# Side-chain replacements in a nanobody against a cyanobacterial DUF3303 protein

The target was a DUF3303 domain-containing protein from Cyanobacteriota, possibly a single domain of it.

Target sequence: MERVAVALWSFYREDPEQARRLDPLLAARLSRGWGSLRIECRDLAHRAMVCGVIDLLRPPLEALQLAREIRLVVAGEEPMVFPVSVPLSSSLLTYDESIGE

Starting nanobody (VHH) sequence: QVQLVESGGGLVQPGGSLRLSCVASGFTFSSEPMAAMGWFRQAPGKEREGLSRISLSGGGYTSYSDSVKGRFTISRDNAKNTVYLQMNSLKPEDTAVYYCARIDWLGGDGWGYYYWGQGTQVTVSS

Backbone model:
């Protein structure tokens, strides 16, 4: 079992309703690398279920510094990428919609 | 076209409160679960400072800068496509133009970009 999966369920061990909401992850393959938690889902419907509980992953990942982003992957599809925490002070670029659209 | 319009700024005495609103158009919060909304401010002669953010997934995962933690609260209402900043215990150093932003995360090492509102002035003065 991936150590990150143990950490996720352990974080919610005293809140069984929230812990059960993580059940879609039981059918996924979890791995970590390069600051990312990668969640490989079986298909798009499975990914949608995991996406619905993405906010439950953020507190344990941030508190334990286990990842900076979450990637939901389905074979043959573009990944969905969610930050665990968006920096408040950032070098991100400003998008100018008046030019780009 | 993404547009963000802030309101609720004004003049307030030290110790007072204000509630800022930011109405978004050109997208709906529910259609952008990978994004976040945030509040920033810029005082004269200073760099723009990030204050708070809330994710657009689920009920919203929030965080705050140390300078406002405990005094400011971010929230959102998906039905109104609006994000709020409740500002309590205001101080003269909170005087600034406050900006709403949509924050898109492109992945990897924190790449992304902001869509900015026009700003609303908050002045804290006796």
């Amino acid at each position: 079992m991936e150590r990150v999966a143990v950490a996720l369920w352990s974080f919610y061990r005293e809140d069984p309703e929230q812990a059960r909401r993580l059940d879609p992850l039981l059918a996924a393959r979890l791995s970590r690398g390069w600051g990312s938690l990668r969640i490989e889902c079986r298909d798009l419907a499975h990914r949608a279920m995991v996406c619905g509980v993405i906010d439950l992953l953020r507190p344990p990942l941030e508190a334990l510094q286990l990842a900076r982003e979450i990637r939901l992957v389905v074979a043959g599809e573009e990944p969905m990428v969610f930050p665990v925490s968006v920096p408040l002070s950032s070098s991100l670029l400003t998008y100018d919609e008046s030019i780009g659209e | 076209q993404v547009q963000l319009v802030e309101s609720g700024g004004g003049l307030v005495q030290p110790g007072g409160s204000l509630r800022l609103s930011c109405v978004a158009s050109g997208f709906t919060f529910s259609s952008e679960p990978m994004a976040a909304m945030g509040w920033f401010r810029q005082a004269p002669g200073k760099e723009r400072e990030g204050l708070s953010r809330i994710s657009l997934s689920g009920g919203g995962y929030t965080s705050y800068s140390d300078s406002v933690k405990g005094r400011f609260t971010i929230s959102r209402d998906n039905a109104k496509n609006t994000v709020y900043l409740q500002m309590n215990s205001l101080k003269p150093e909170d005087t600034a133009v406050y900006y709403c932003a949509r924050i898109d995360w492109l992945g990897g090492d924190g790449w992304g970009y902001y869509y900015w509102g026009q700003g609303t002035q908050v002045t804290v003065s006796s």

Residues were numbered sequentially along each chain, without an antibody numbering scheme. The site on the target comprised a charged helical surface (Asp55, Arg58, Glu62), a largely hydrophobic strand (Met80 to Pro83) with Arg68 and Glu69 nearby, and the loop following that strand. In the starting binder, CDR1 lay against the strand, CDR2 met the helical surface and loop, and CDR3 spanned the strand and loop.

All structures and binding effects described here were computed, not measured. Each mutant was built from and compared with the best design so far, called the parent, and every replacement was in the binder.

## 1. W105Y and Y114E

The predicted consequence of W105Y with Y114E was stronger binding. In CDR3, Tyr105 kept the tryptophan's hydrogen bond to target Glu69 and its packing on Val81 and Pro83, and also reached Phe82. Binder Glu114 gave up the tyrosine's contacts with target Ser90, Leu92, Leu93 and Tyr95. The pose shifted, bringing binder Trp111 onto target Pro83, Val86 and Pro87. This hydrophobic packing may have outweighed the losses, although neither replacement could be credited alone. Both were carried forward.

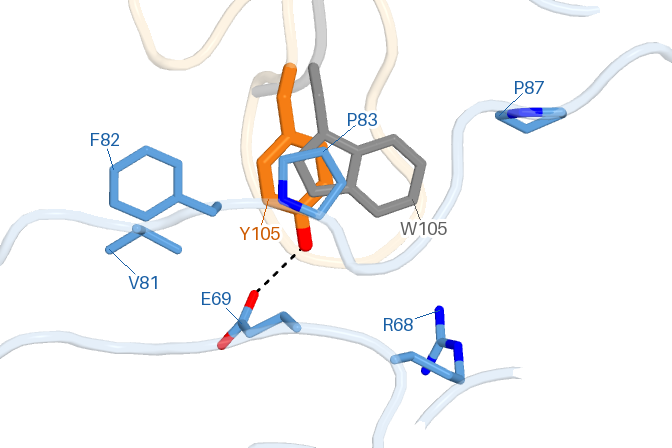
W105Y, with the old side chain in gray, the new one in orange, and target residues including Glu69, Val81, Phe82 and Pro83 in blue. Dashes in these pictures mark polar contacts in a single prediction; the text goes by what most predictions agree on, which may be fewer bonds.

## 2. Y61K and G110T

Given Y61K and G110T, the mutant was expected to fall short of the parent in binding. In CDR2, Lys61 formed a salt bridge with target Glu62 but lost the tyrosine's packing on Arg58, Pro59 and Glu62. Thr110 in CDR3 made no stable contact, and binder Ser55 and Ser57 lost their hydrogen bonds to target Asp55. A charge pair may have been a poor substitute for ring packing, although G110T could also have contributed. The parent was retained.

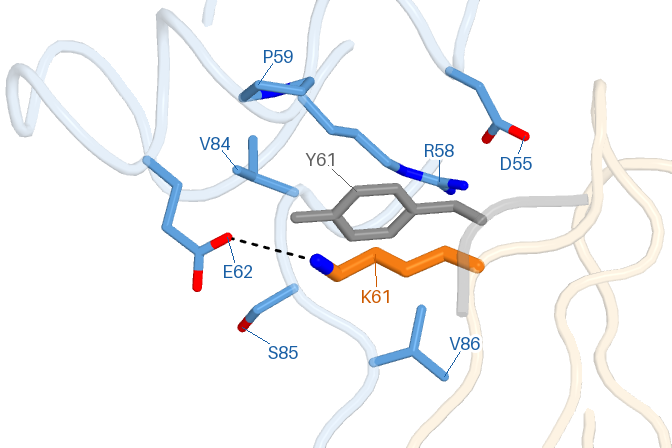
Y61K with target Asp55, Arg58, Pro59 and Glu62.

## 3. M34F and G108S

The prediction was that M34F with G108S greatly weakened binding. In the parent, Met34 of CDR1 rested on target Met80, Val81 and Phe82, while Gly108 of CDR3 only grazed target Arg68 and Glu69. The mutant could not be placed reliably on the target, so its contacts could not distinguish between the replacements. Neither was kept.

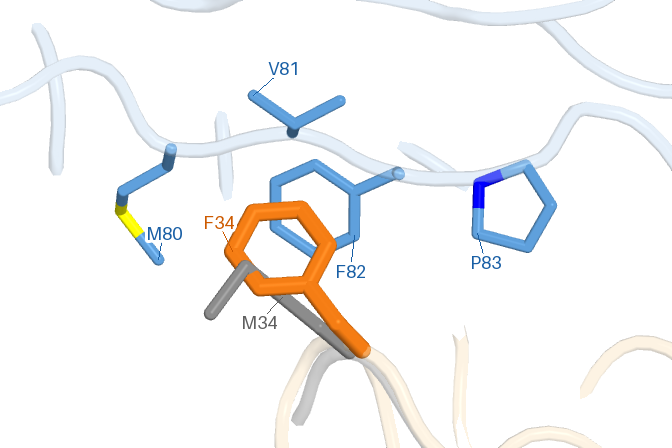
M34F, superimposed on the parent's pose, with target Met80 to Pro83.

## 4. G108M

With G108M, engagement of the target was predicted to be impaired. The methionine in CDR3 found no surface to pack against and merely brushed target Glu69, while binder Ser55 lost its hydrogen bond to target Asp55. A hydrophobic side chain probably offered little at this charged edge, and may have restricted a backbone that glycine left flexible. The replacement was discarded.

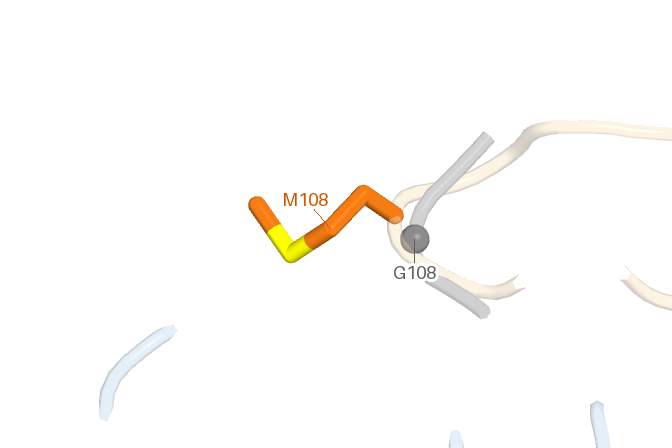
G108M, with no target residue near enough to be drawn.

## 5. W111I

The computed consequence of W111I was much weaker binding. Trp111 in CDR3 had covered target Pro83, Val86 and Pro87, and no dependable binding arrangement emerged with isoleucine. Proline rings pack well against aromatic faces, which suggested that this patch needed the broad indole as well as hydrophobicity. The parent was unchanged.

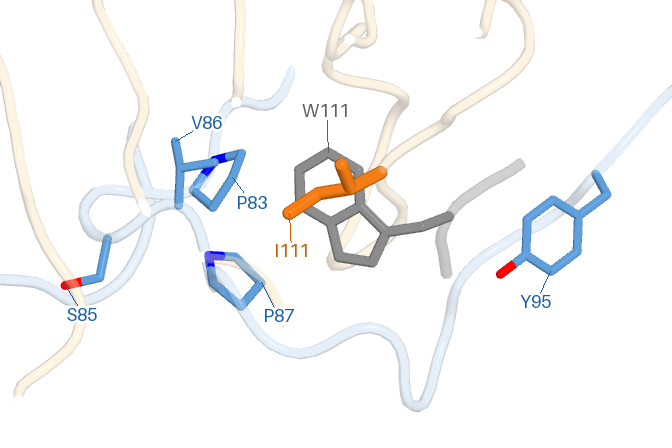
W111I with target Pro83, Val86 and Pro87.

## 6. M34F

Given M34F alone, the mutant was expected to bind far less well than the parent. Its position on the target was unresolved, as in mutant 3, showing that this replacement was damaging without G108S. The binder's flexible methionine presumably followed the contour of target Met80, Val81 and Phe82 in a way that a rigid ring could not. Methionine was retained.

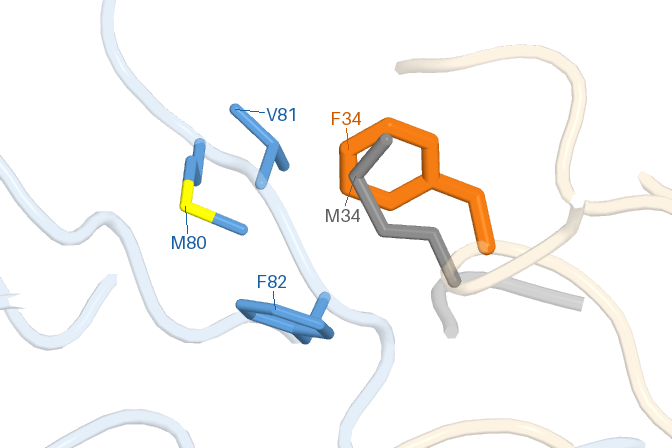
M34F with target Met80, Val81 and Phe82.

## 7. S57H

Modelling suggested that S57H weakened binding severely. Ser57 in CDR2 had hydrogen-bonded to target Asp55 and Arg58 while touching Phe82, and thus sat where helix and strand met. The mutant had no trustworthy pose, possibly because an imidazole ring was too bulky for this junction. It was set aside.

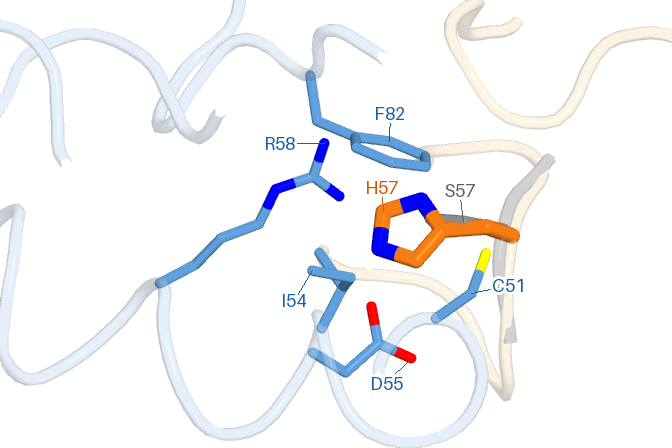
S57H with target Ile54, Asp55, Arg58 and Phe82.

## 8. S57D and Y105I

When the binder took on S57D and Y105I, its predicted engagement was greatly impaired, and no reliable complex was obtained. Binder Asp57 would have brought a negative charge beside target Asp55. Binder Ile105 lacked the hydroxyl for bonding to target Glu69 and the ring that had covered Val81 to Pro83. Either could have caused the decline, and both were dropped.

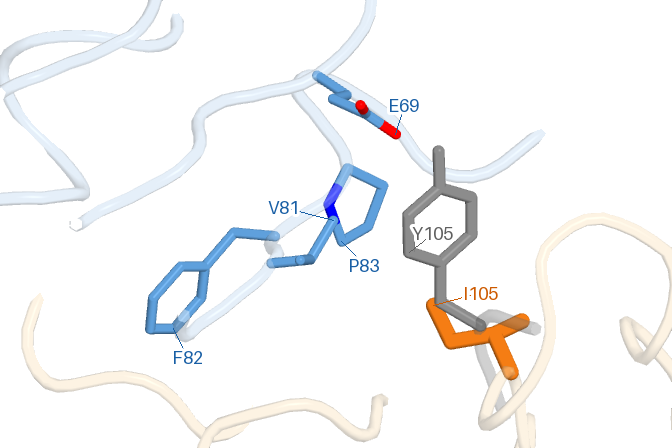
Y105I, superimposed on the parent's pose, with target Glu69, Val81, Phe82 and Pro83.

## 9. G59D

The modelled consequence of G59D was strengthened binding. The contact changes did not readily explain this. Gly59 in CDR2 had made a backbone hydrogen bond to target Asp55, which the aspartate only skimmed, and binder Ser57 lost its packing on target Phe82. Attraction to the nearby target Arg21 was one possible reason for the gain. This mutant became the parent.

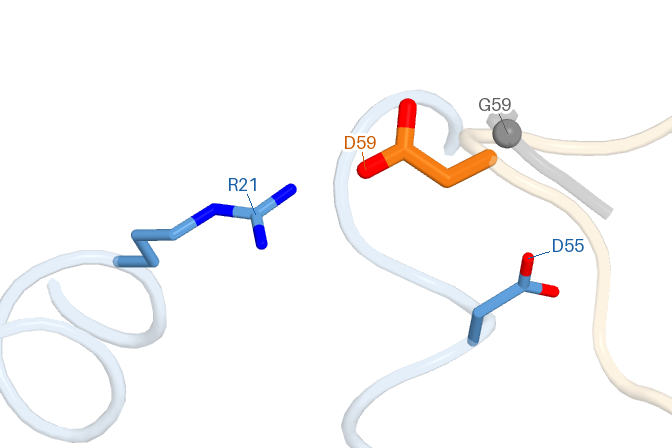
G59D with target Arg21 and Asp55.

## 10. Y61F

Given Y61F, binding was expected to fall far below that of the parent. Binder Phe61 still lay against target Arg58 and Pro59 and kept the backbone hydrogen bond to Asp55, but lost the hydrogen bond to Glu62 and the packing on Asp55 and Glu62. Binder Ile103 also left target Val86. Because only a hydroxyl had been removed, that group appeared to anchor the ring on the charged helical surface. Tyrosine was kept.

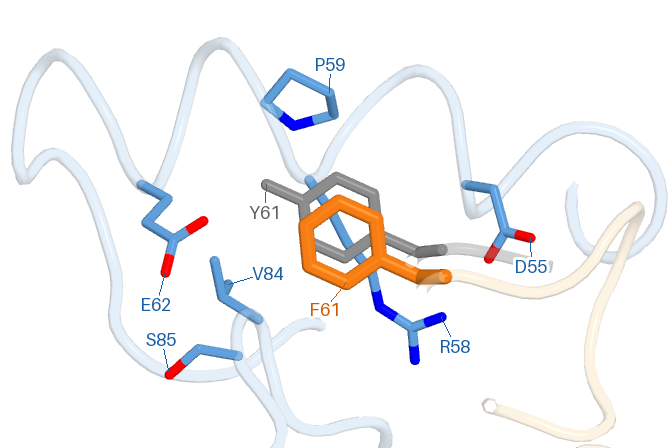
Y61F with target Asp55, Arg58, Pro59 and Glu62.

## 11. S57T, G108M and W111M

The prediction was that S57T, G108M and W111M together weakened binding sharply. In the parent, binder Ser57 had hydrogen-bonded to target Asp55 and Arg58, the backbone of binder Gly108 had bonded to target Glu69, and binder Trp111 had covered target Pro83, Val86 and Pro87. The mutant could not be positioned with confidence, so the loss could not be apportioned. None of the replacements was carried forward from this mutant.

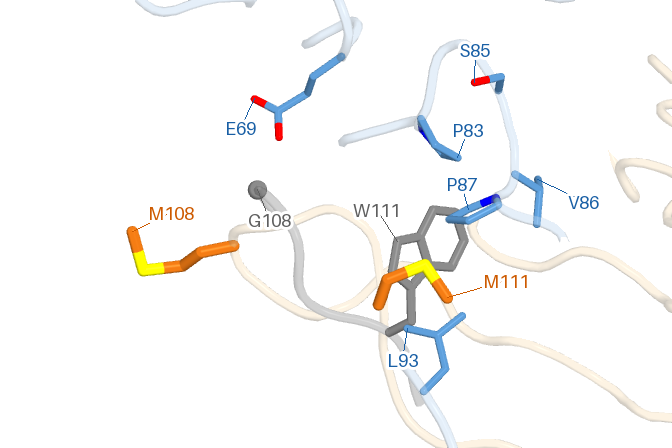
W111M and G108M, superimposed on the parent's pose, with target Glu69, Pro83, Val86 and Pro87.

## 12. G108M and W111M

With just G108M and W111M, engagement was again predicted to be severely impaired, and the pose remained uncertain. The CDR3 pair therefore sufficed without S57T. Taken with mutants 4 and 5, this suggested costs from losing both glycine's flexibility and the indole's flat surface, although W111M was not tested alone. The parent stood.

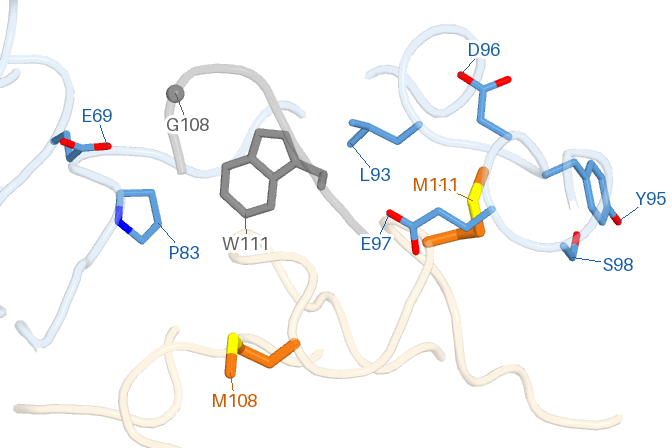
W111M and G108M, superimposed on the parent's pose, with target Glu69, Pro83, Leu93 and Tyr95.

## 13. E114Y

The predicted consequence of E114Y, a reversion to the starting residue, was weaker binding. Glu114 in CDR3 had no persistent target contact, whereas tyrosine packed against target Leu92, and binder Gly50 gained a backbone hydrogen bond with target Leu88. These added contacts did not explain the decline. Glutamate, which may have acted through overall charge or loop conformation, was retained.

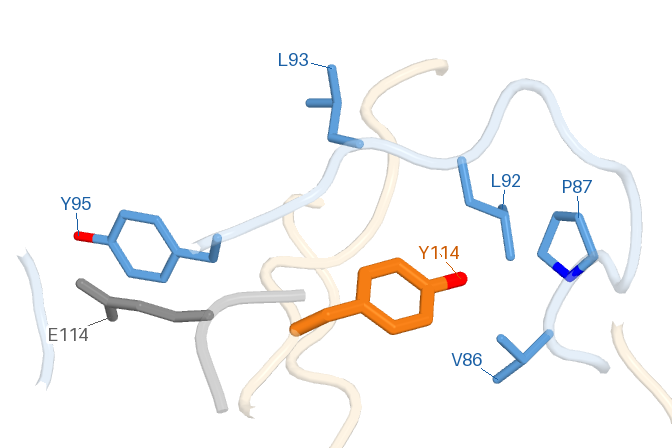
E114Y, with the parent superimposed on the mutant's pose, near target Leu92, Leu93 and Tyr95.

## 14. P33K and L106K

Given P33K and L106K, the mutant was expected to bind much more weakly than the parent. Pro33 in CDR1 had rested on target Cys51, but lysine made only glancing contact with Cys51 and Phe82. Position 106 in CDR3 had no lasting contact before or after. Binder Ser57 regained packing on target Phe82 but lost its hydrogen bond to Asp55. Loss of proline's rigidity or the added positive charge may have been responsible. Neither lysine was kept.

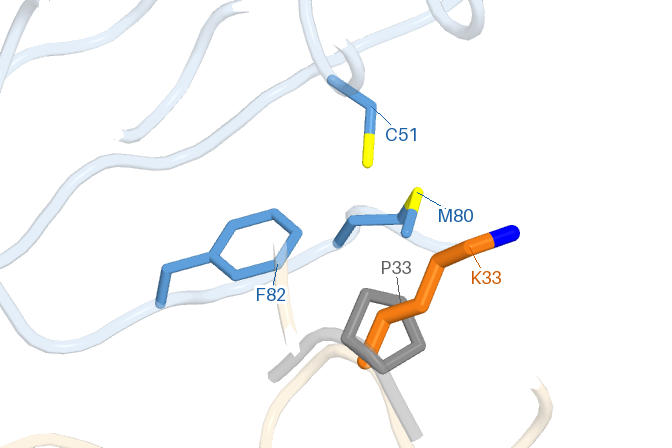
P33K with target Cys51, Met80 and Phe82.

## 15. S57G and Y105M

Modelling suggested that S57G with Y105M greatly weakened binding, and it yielded no credible pose. Glycine removed the binder hydroxyl that had bonded to target Asp55 and Arg58. Methionine could reproduce neither the tyrosine's hydrogen bond to target Glu69 nor its flat contact with the strand. As in mutant 8, the two positions could not be separated, and the parent was retained.

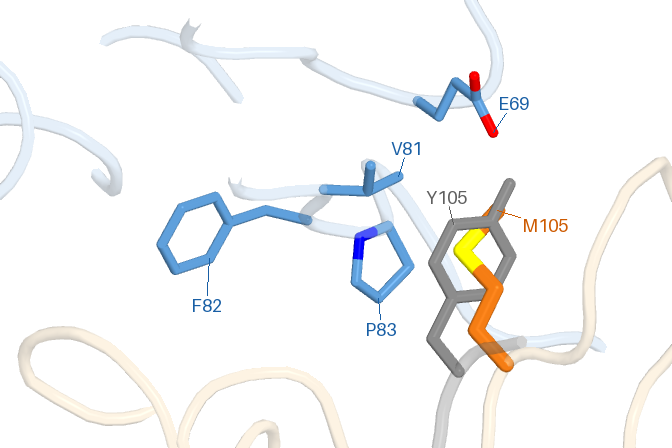
Y105M with target Glu69, Val81, Phe82 and Pro83.

## 16. R53A

When the binder took on R53A, its predicted engagement was enhanced. Arg53 in CDR2 had lain along target Val86, Pro87 and Leu88 and hydrogen-bonded to the Pro87 backbone, whereas alanine touched only Val86. Holding a long, charged side chain against this hydrophobic loop may have cost more than its contacts returned. The alanine mutant became the parent.

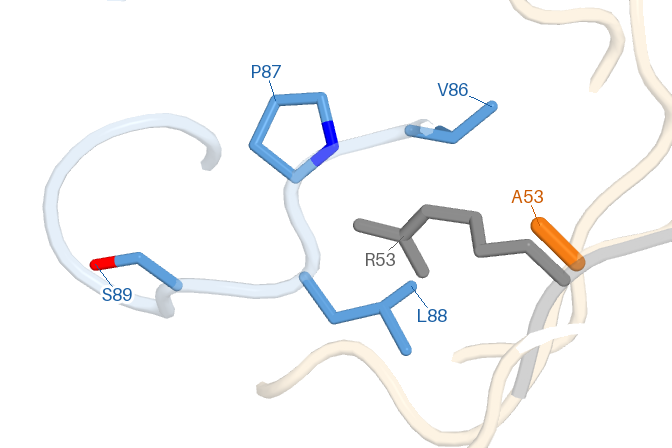
R53A with target Val86, Pro87 and Leu88.

## 17. A53N, S57T and G58L

The computed consequence of A53N, S57T and G58L, all in CDR2, was stronger binding. Binder Asn53 kept contact with target Val86 and hydrogen-bonded to the backbone of Val86 and Pro87, without arginine's charge. Binder Thr57 retained the hydrogen bond to target Asp55, lost that to Arg58, and packed against Ile54, Asp55 and Phe82. Binder Leu58 settled onto target Gly52, which glycine had scarcely reached.

Binder Ser55 lost its hydrogen bond to target Asp55, and binder Asp59 now packed against that like-charged residue. Closer packing and the new bonds to the target backbone probably outweighed these costs, although no replacement was isolated. All three were carried forward.

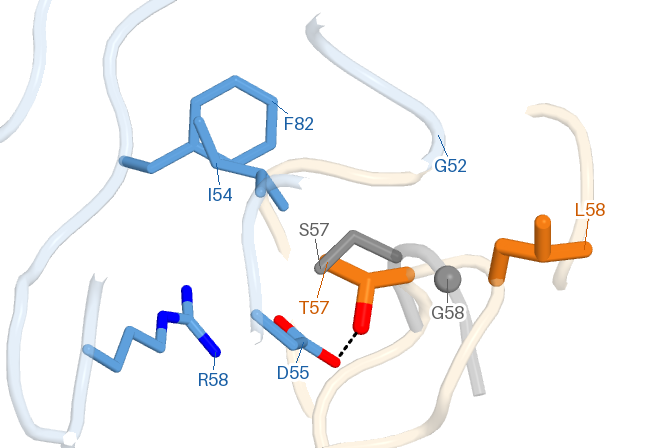
S57T and G58L with target Gly52, Ile54, Asp55, Arg58 and Phe82.

## 18. G108A

Given G108A, the mutant was expected to fall far short of the parent in binding. The backbone hydrogen bond from binder position 108 to target Glu69 disappeared, as did the salt bridge between binder Asp109 and target Arg68. Since both a methyl group and the longer methionine were unfavorable, this part of CDR3 probably relied on a backbone conformation best suited to glycine. The replacement was rejected.

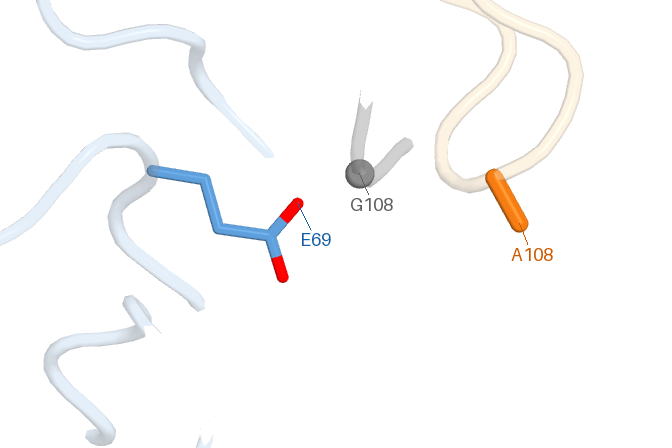
G108A with target Glu69.

## Final design

Mutant 17 was the best design overall, differing from the start by R53N, S57T, G58L, G59D, W105Y and Y114E. It was predicted to bind far better than the starting nanobody, and its interface was modelled with confidence.

Final sequence: QVQLVESGGGLVQPGGSLRLSCVASGFTFSSEPMAAMGWFRQAPGKEREGLSNISLTLDGYTSYSDSVKGRFTISRDNAKNTVYLQMNSLKPEDTAVYYCARIDYLGGDGWGYEYWGQGTQVTVSS

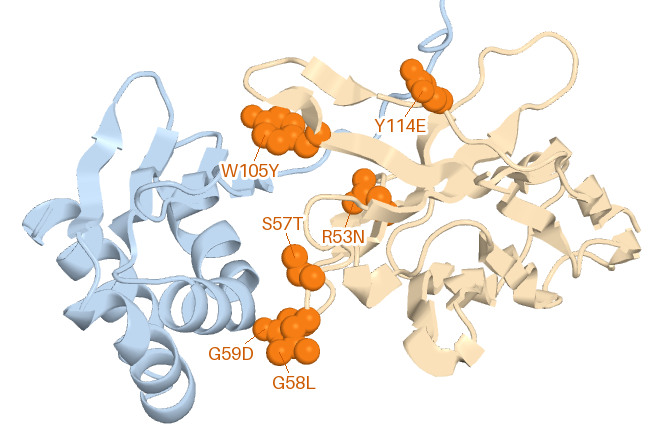
The final complex, with the target in pale blue, the binder in pale orange and the side chains that differ from the start as orange spheres.

## What the predictions favored

On the target's strand and adjoining loop, the predictions favored a flexible methionine at binder position 34, a hydrogen-bonding aromatic residue at 105 and tryptophan at 111. Glycine at binder position 108 supported the contacts with target Arg68 and Glu69. Against the helical surface, they favored binder Tyr61 with its hydroxyl, a small hydroxyl-bearing residue at 57 (threonine, introduced together with Leu58), and Asp59, which formed a salt bridge with target Arg21 in the final model. A compact, neutral residue suited binder position 53, and glutamate was preferred to tyrosine at 114 despite making no stable contact.

The binder changes to avoid were phenylalanine at 34 or 61, histidine at 57, loss of glycine at 108 and a nonaromatic residue at 111. Nonaromatic residues at 105 and lysines at 33, 61 and 106 were also disfavored, though tested only in combinations. Overall, predicted binding depended more on the shape and chemical fit of each side chain than on adding contacts.